# A nanobody against a bacterial LytTR-type domain

The target is a bacterial HTH LytTR-type domain-containing protein, possibly a single domain of it.

Target sequence: MSSKVLIISNANELVRVKPERIVYVESDGNYSTMVLHDKTEHVFTMNLAHCQQMMEDQLGKEAMTFIRIGKSLIVNRAYIFKINVNKQQLVMSNMEVNQAFTLQASKEALKQLKTLIESEKEGKL

Starting nanobody (VHH): QVQLQESGGGLVQAGGSLRLSCAASGSVISKGNVTWYRQAPGKQREWVATMDVLALTFYASSVEGRFTLSRDNAKNTVYLQMNSLKPEDTAVYYCNLLTRSGKYWGQGTQVTVSS

Computed backbone of the complex, before any changes:
């Protein structure tokens, strides 16, 4: 079931992407930018709440790989490399290509994310 | 299998309040995203609100400021507090739980708001 793809379509364009290639989605409120593992970007006219619902509708349980961080980010759990709460920094890394993506998020959001990841390591999933 | 049961629907006058409950079998309500949807007769199902696995809440613009999600982990239940109800809120409300193991639906509870 890892063969699912996410389809983003409007009147002029269709984008087809495997969820594994998505590192994060960032929004400015009206537009979202999807950033892929090769740093390719796709901009679309959808807020993050709608984007999250689209992912759940199309991907089912695979959508749980994506975690909303605050109001402006959805991140792929599989790419989380480093969390620095004091610096408000989240580092995402592509293991297959030595690339890193450094994101900003609130201390509160990063504390919650860190706790979630720690609980998974202890086998609480 | 996880089973969900919604309750708390009913008939209420415009401006009134209701609290819906979504109770899950087992201790799983905090392990996934809990979403409320609603469907009015002849209309497509509409997203209402989500509490995610980090307990962050998100609301459709039509309900933001009027509806509030909360969770009681001991009772394995998510609540949707609906205030300042409008006739447009009339629908069957469905609870959905999305976890890493699957997506689960309740049977729905009817909410009717009279003018």
């Amino acid at each position: 079931m890892s063969s699912k793809v996410l389809i983003i379509s409007n009147a002029n364009e269709l984008v087809r992407v495997k969820p594994e290639r998505i590192v994060y989605v960032e929004s400015d409120g009206n537009y979202s930018t999807m950033v892929l593992h090769d740093k390719t970007e796709h901009v679309f006219t959808m807020n993050l709440a709608h984007c999250q619902q689209m992912m759940e509708d199309q991907l089912g349980k695979e959508a749980m790989t994506f975690i909303r961080i605050g109001k402006s980010l959805i991140v792929n759990r599989a790419y989380i490399f480093k969390i620095n709460v004091n610096k408000q920094q989240l580092v995402m890394s592509n293991m297959e290509v030595n690339q890193a993506f450094t994101l900003q998020a609130s201390k509160e959001a990063l504390k919650q994310l860190k706790t979630l990841i720690e609980s998974e390591k202890e086998g609480k999933l | 299998q996880v089973q969900l049961q919604e309750s708390g629907g009913g008939l209420v006058q415009a401006g009134g309040s209701l609290r819906l409950s979504c109770a899950a079998s087992g201790s799983v309500i905090s392990k996934g995203n809990v979403t409320w949807y609603r469907q009015a007769p002849g209309k497509q199902r509409e997203w209402v609100a989500t509490m995610d696995v980090l307990a962050l809440t998100f609301y459709a613009s039509s309900v933001e400021g009027r509806f509030t999600l909360s969770r009681d982990n001991a009772k394995n239940t998510v609540y949707l507090q609906m205030n300042s109800l409008k006739p447009e809120d009339t629908a069957v409300y469905y609870c959905n739980l999305l976890t890493r193991s699957g997506k689960y639906w309740g049977q729905g509870t009817q909410v009717t708001v009279s003018s």

Numbering runs sequentially along each chain rather than by an antibody scheme. Nothing was assayed: all structures and effects on binding are computed.

The starting nanobody lies across a largely helical surface. In CDR1, N33 hydrogen-bonds to target E56 and touches M64. In CDR2, V53 and L54 share a patch formed by target M64, I67, Q112 and L116, while F58 rests on target R68. In CDR3, L98 covers target E56, G60, K61 and M64, and R100 pairs with target E120. Framework residues Y37 and W47 both meet target Q53.

## F58R

Due to F58R, the predicted interaction is reinforced. Where phenylalanine leaned on target R68, arginine lies along A49 and Q52, hydrogen-bonds to Q52 and Q53, and forms a salt bridge with E56. This polar helix face appears to suit it better than an aromatic ring. Binder L56 takes over the contact with target R68, and F58R is carried forward.

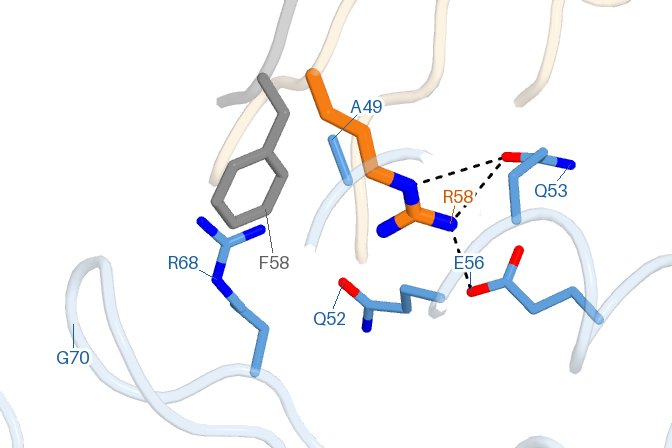
F58R, with the old side chain gray, the new one orange, and target residues including Q52, Q53, E56 and R68 blue. Dashes in these pictures mark polar contacts in a single prediction; the text counts only contacts that most of the models share.

## L54V

Relative to the best design so far, L54V makes the nanobody a poorer predicted binder. Leucine rests against target L116, which the shorter valine only grazes, so reach probably matters here. Leucine stays.

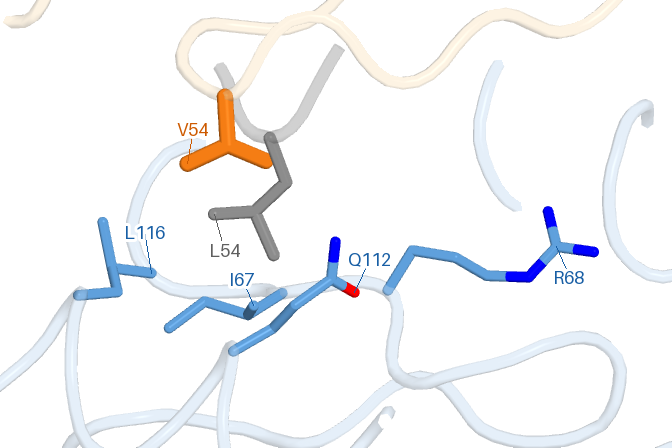
L54V beside target I67, R68, Q112 and L116.

## N33Y/T50H/D52Q/R58D

The computed effect of N33Y/T50H/D52Q/R58D is a severe impairment. The changes replace the binder's N33, T50 and R58, which hydrogen-bond to the target's Q52–E56 stretch, and put an acid where arginine paired with E56. Repulsion is plausible, but no reliable complex emerges and no single change can be blamed. None is kept.

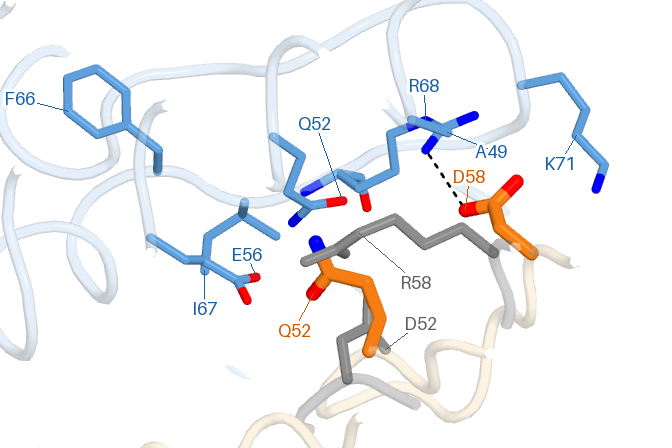
R58D and D52Q near target A49, Q52, E56 and R68.

## R100I

Predicted binding under R100I is greatly impaired. Arginine lies against target M64 and L125, close to the like charge of R77. Removing that charge might seem helpful, yet the isoleucine variant cannot be placed with confidence. A long, flexible side chain may be needed, and R100 remains.

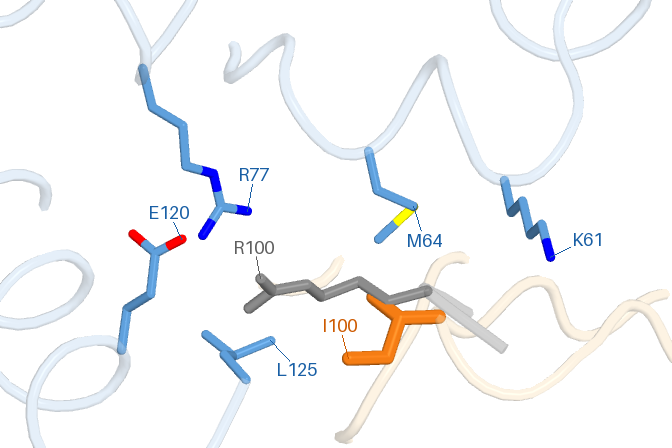
R100I laid onto the earlier design's pose, with target M64, R77, E120 and L125.

## T99V

Introduce T99V and the result is a steep decline in modelled binding. Both side chains at this CDR3 position only brush target K61 and M64, although binder N33 loses its contact with M64. The contacts hardly explain so large an effect; perhaps the threonine hydroxyl supports the loop. T99 is retained.

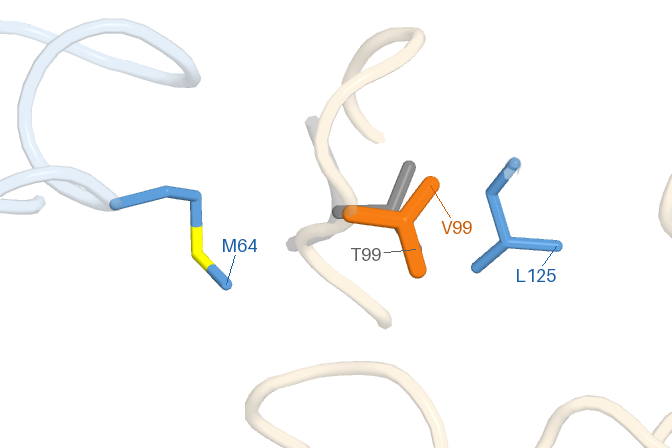
T99V with target M64 and L125.

## L98F

With L98F, the nanobody is expected to bind far less avidly. Leucine fits against target E56, G60, K61 and M64, whereas phenylalanine yields no dependable arrangement. A broad, rigid ring may not fit this site, and the change is dropped.

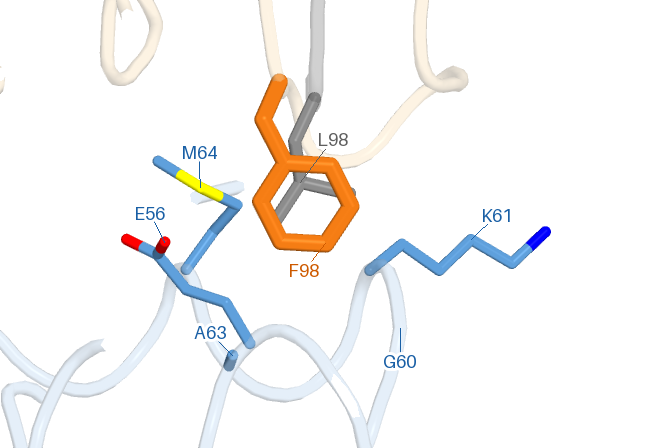
L98F among target E56, G60, K61 and M64.

## G32Y

Due to G32Y, the modelled interaction is badly undermined. This CDR1 glycine has only a glancing contact with target M64, and the variant's position is uncertain. Tyrosine may crowd the loop or disturb a backbone shape that glycine allows. Glycine stays.

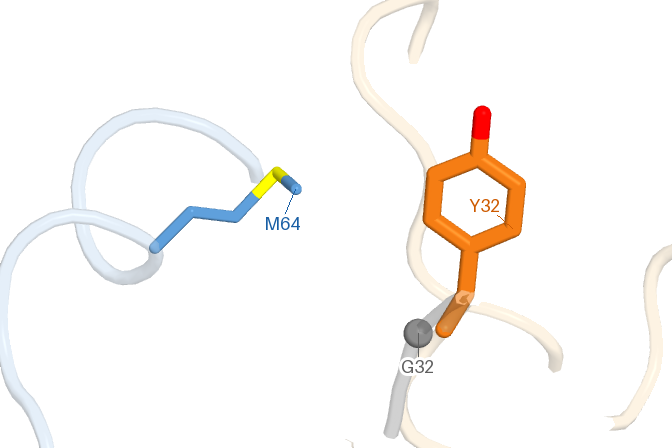
G32Y near target M64.

## L98R

Compared with the best design so far, L98R gives a much poorer predicted binder. Although target E56 offers a potential charge partner, no convincing complex forms. Leucine's nonpolar fit against target G60, K61 and M64 probably matters more, and it is kept.

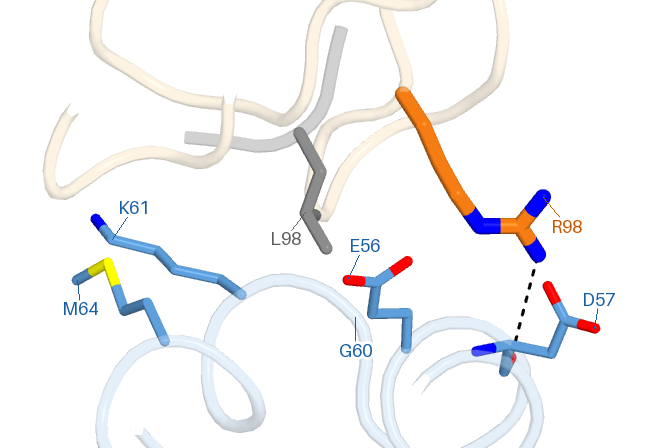
L98R with target E56, D57, G60, K61 and M64.

## L56Q

L56Q is a predicted improvement. Leucine at this CDR2 position simply rests on target R68, while glutamine hydrogen-bonds to that residue's backbone. The amide probably satisfies an exposed polar group on the strand. L56Q joins F58R in the best design so far.

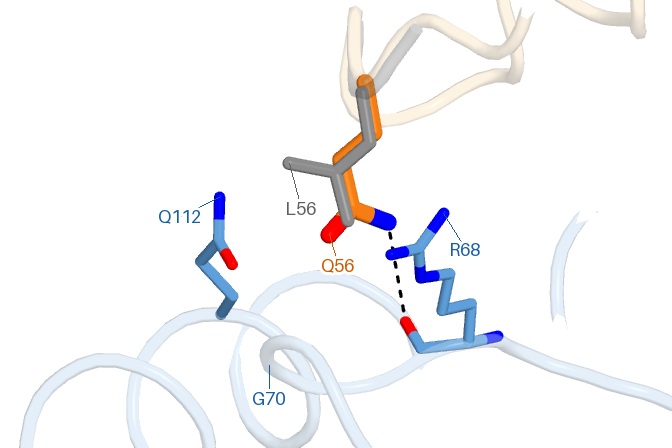
L56Q beside target R68, G70 and Q112.

## L98M

Under L98M, computed binding is impaired. Methionine touches target E56, G60, K61 and M64 just as leucine does, so the contacts do not explain the loss. Its extra flexibility may carry a cost. This design is set aside.

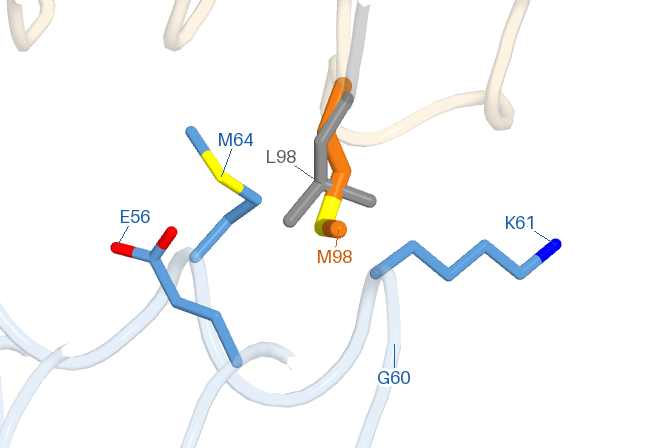
L98M against target E56, G60, K61 and M64.

## R58F

Introducing R58F brings a decline in predicted binding. The ring returns to target R68, giving up the bonds to Q52, Q53 and E56, and binder Y37 and W47 lose hydrogen bonds too. Gains elsewhere, including a salt bridge from binder R45 to target D57, apparently fail to compensate. Arginine remains.

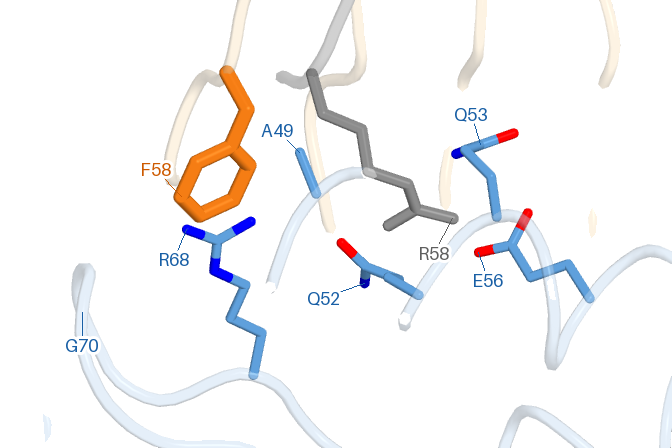
R58F with target Q52, Q53, E56 and R68.

## R58S

With R58S, the nanobody is expected to bind about as before. Serine scarcely reaches target A49, Q52 and R68, but binder L54 gains contact with target I67, and binder Q56 bonds to the backbone of target G70. These gains may offset the lost bonds, suggesting that the salt bridge is dispensable here. With no clear advantage to serine, R58 stays.

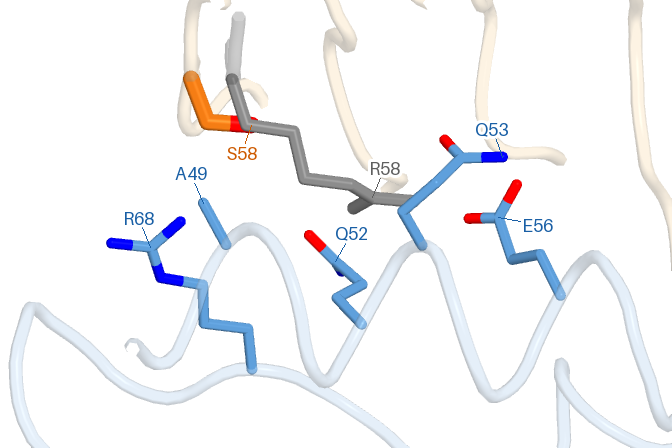
R58S near target A49, Q52, E56 and R68.

## S30G/L98M/S101A/K103E

Due to S30G/L98M/S101A/K103E, the computed interaction is strengthened. Binder M98 lies on target G60, K61 and M64, while the binder's G30 and A101 only skim the surface. Binder K103 had faint contacts around target E56 and D57; glutamate has no steady partner. Elsewhere, binder D52 gains a hydrogen bond to target Q52 and binder L54 reaches target I67, though binder Y37 loses its hydrogen bonds.

L98M alone was unfavorable, so the benefit presumably comes from the other changes or from the combination. All four are carried forward.

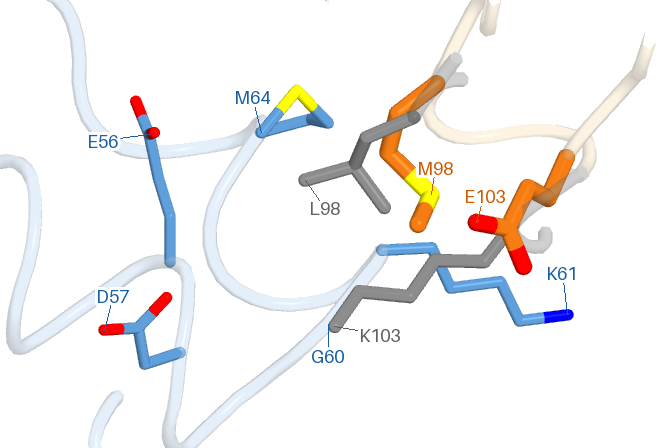
L98M and K103E with target E56, D57, G60, K61 and M64.

## A55G

Relative to the best design so far, A55G gives an essentially equivalent predicted binder. Neither residue at this CDR2 position holds a contact with the target, which fits the neutral result. Alanine is retained.

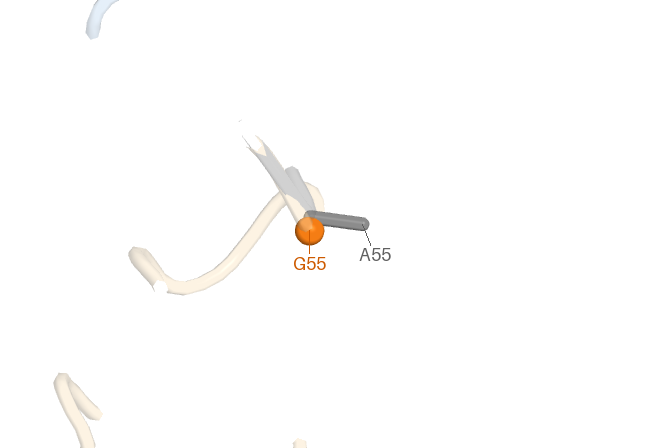
A55G, with no target residue close enough to be drawn.

## V28I/L54V/M98F/T99I

For V28I/L54V/M98F/T99I, the prediction is a severe impairment. The changes alter binder V28 on target L125, along with residues facing the target's L116 and M64 patches, and leave no trustworthy pose. Valine at 54, phenylalanine at 98 and a nonpolar residue at 99 each fared poorly alone, but their shares here cannot be separated. The set is discarded.

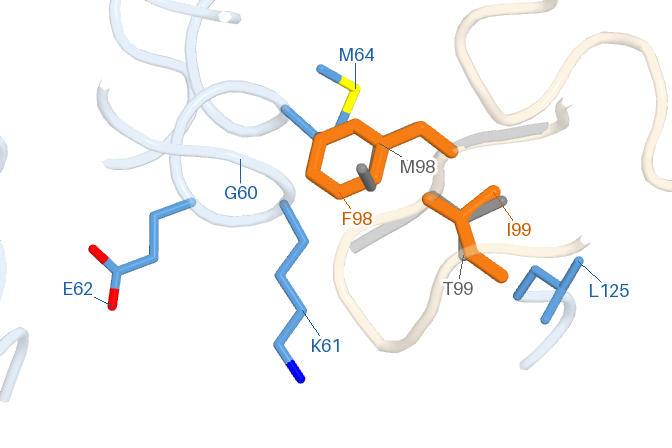
M98F and T99I laid onto the earlier design's pose, with target G60, K61, M64 and L125.

## N33R/D52N/Q56A/R58Y

Modelled binding under N33R/D52N/Q56A/R58Y is greatly impaired. Every replaced residue makes hydrogen bonds, together reaching target Q52, Q53, E56 and the backbone of R68 and G70. Disruption of this network is a likely cause, though the variant's placement is unresolved. None of the changes is adopted.

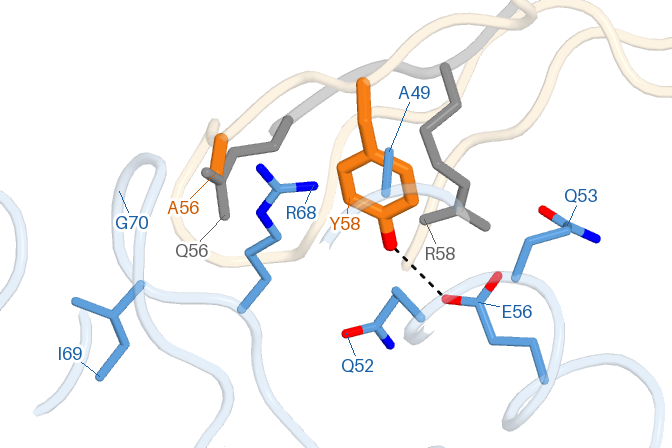
R58Y and Q56A beside target Q52, Q53, E56, R68 and G70.

## L54Y

Introduce L54Y and predicted binding falls sharply. Leucine nestles among target I67, Q112 and L116, while tyrosine gives no credible docking. Together with the valine result, this suggests a site that needs leucine's reach but cannot take a large ring with a polar tip. Leucine stays.

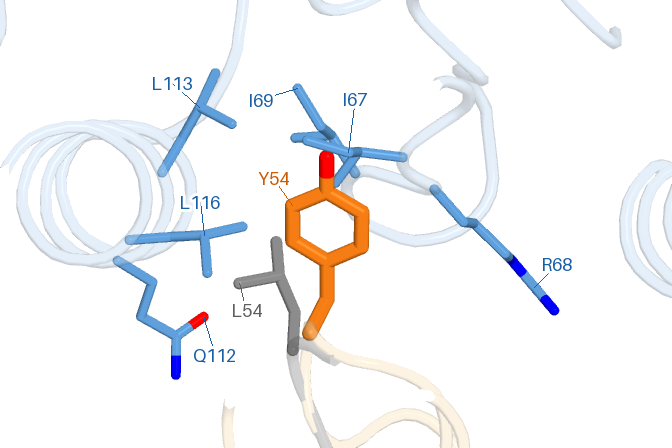
L54Y laid onto the earlier design's pose, with target I67, Q112 and L116.

## R58T

With R58T, the nanobody is expected to bind much less avidly. Threonine touches target A49 and hydrogen-bonds to R68, but forfeits the bonds to Q52, Q53 and E56. Serine lost those without penalty in an earlier background, so they cannot be the whole explanation; threonine's branching or the intervening changes may matter. R58 is kept.

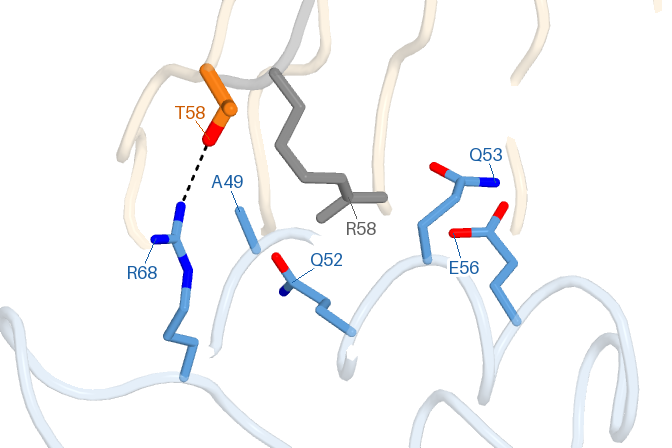
R58T with target A49, Q52, Q53, E56 and R68.

## The final design: S30G/L56Q/F58R/L98M/S101A/K103E

The best design overall combines F58R, L56Q and S30G/L98M/S101A/K103E. It is predicted to bind far better than the start, with moderate confidence in the modelled interface.

Final sequence: QVQLQESGGGLVQAGGSLRLSCAASGSVIGKGNVTWYRQAPGKQREWVATMDVLAQTRYASSVEGRFTLSRDNAKNTVYLQMNSLKPEDTAVYYCNLMTRAGEYWGQGTQVTVSS

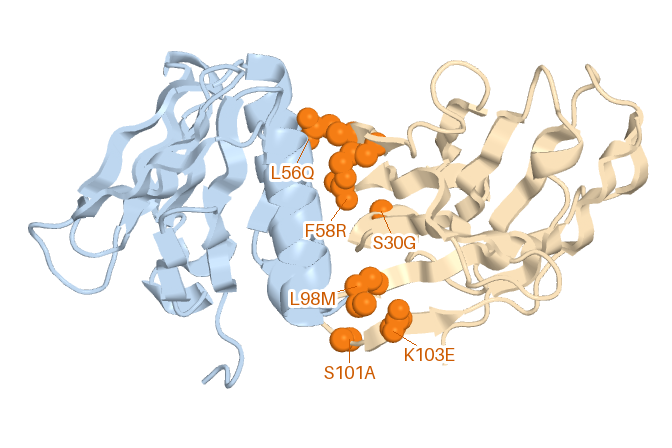
The whole final complex, with the target pale blue, the binder pale orange, and side chains that differ from the start as orange spheres.

## What this target wants from a binder

The predictions favor medium-sized nonpolar side chains on two patches. Binder position 54 prefers leucine against target I67, Q112 and L116. Position 98 covers target G60, K61 and M64 with leucine, or with methionine when S30G/S101A/K103E accompanies it.

Around these patches, they favor polar partners. Glutamine at binder 56 bonds to the target backbone at R68 and G70. Arginine at 58 engages target Q52, Q53 and E56, although serine matched it in one background. The binder's N33 and D52 add hydrogen bonds, but neither was changed alone. Binder R100 lies on target M64 and pairs with E120, and appears worth keeping despite nearby R77.

The predictions disfavor valine or tyrosine at binder 54, phenylalanine or arginine at 98, phenylalanine or threonine at 58, and isoleucine at 100. They also favor leaving the binder's G32 and T99 in place, even though these residues hardly touch the target.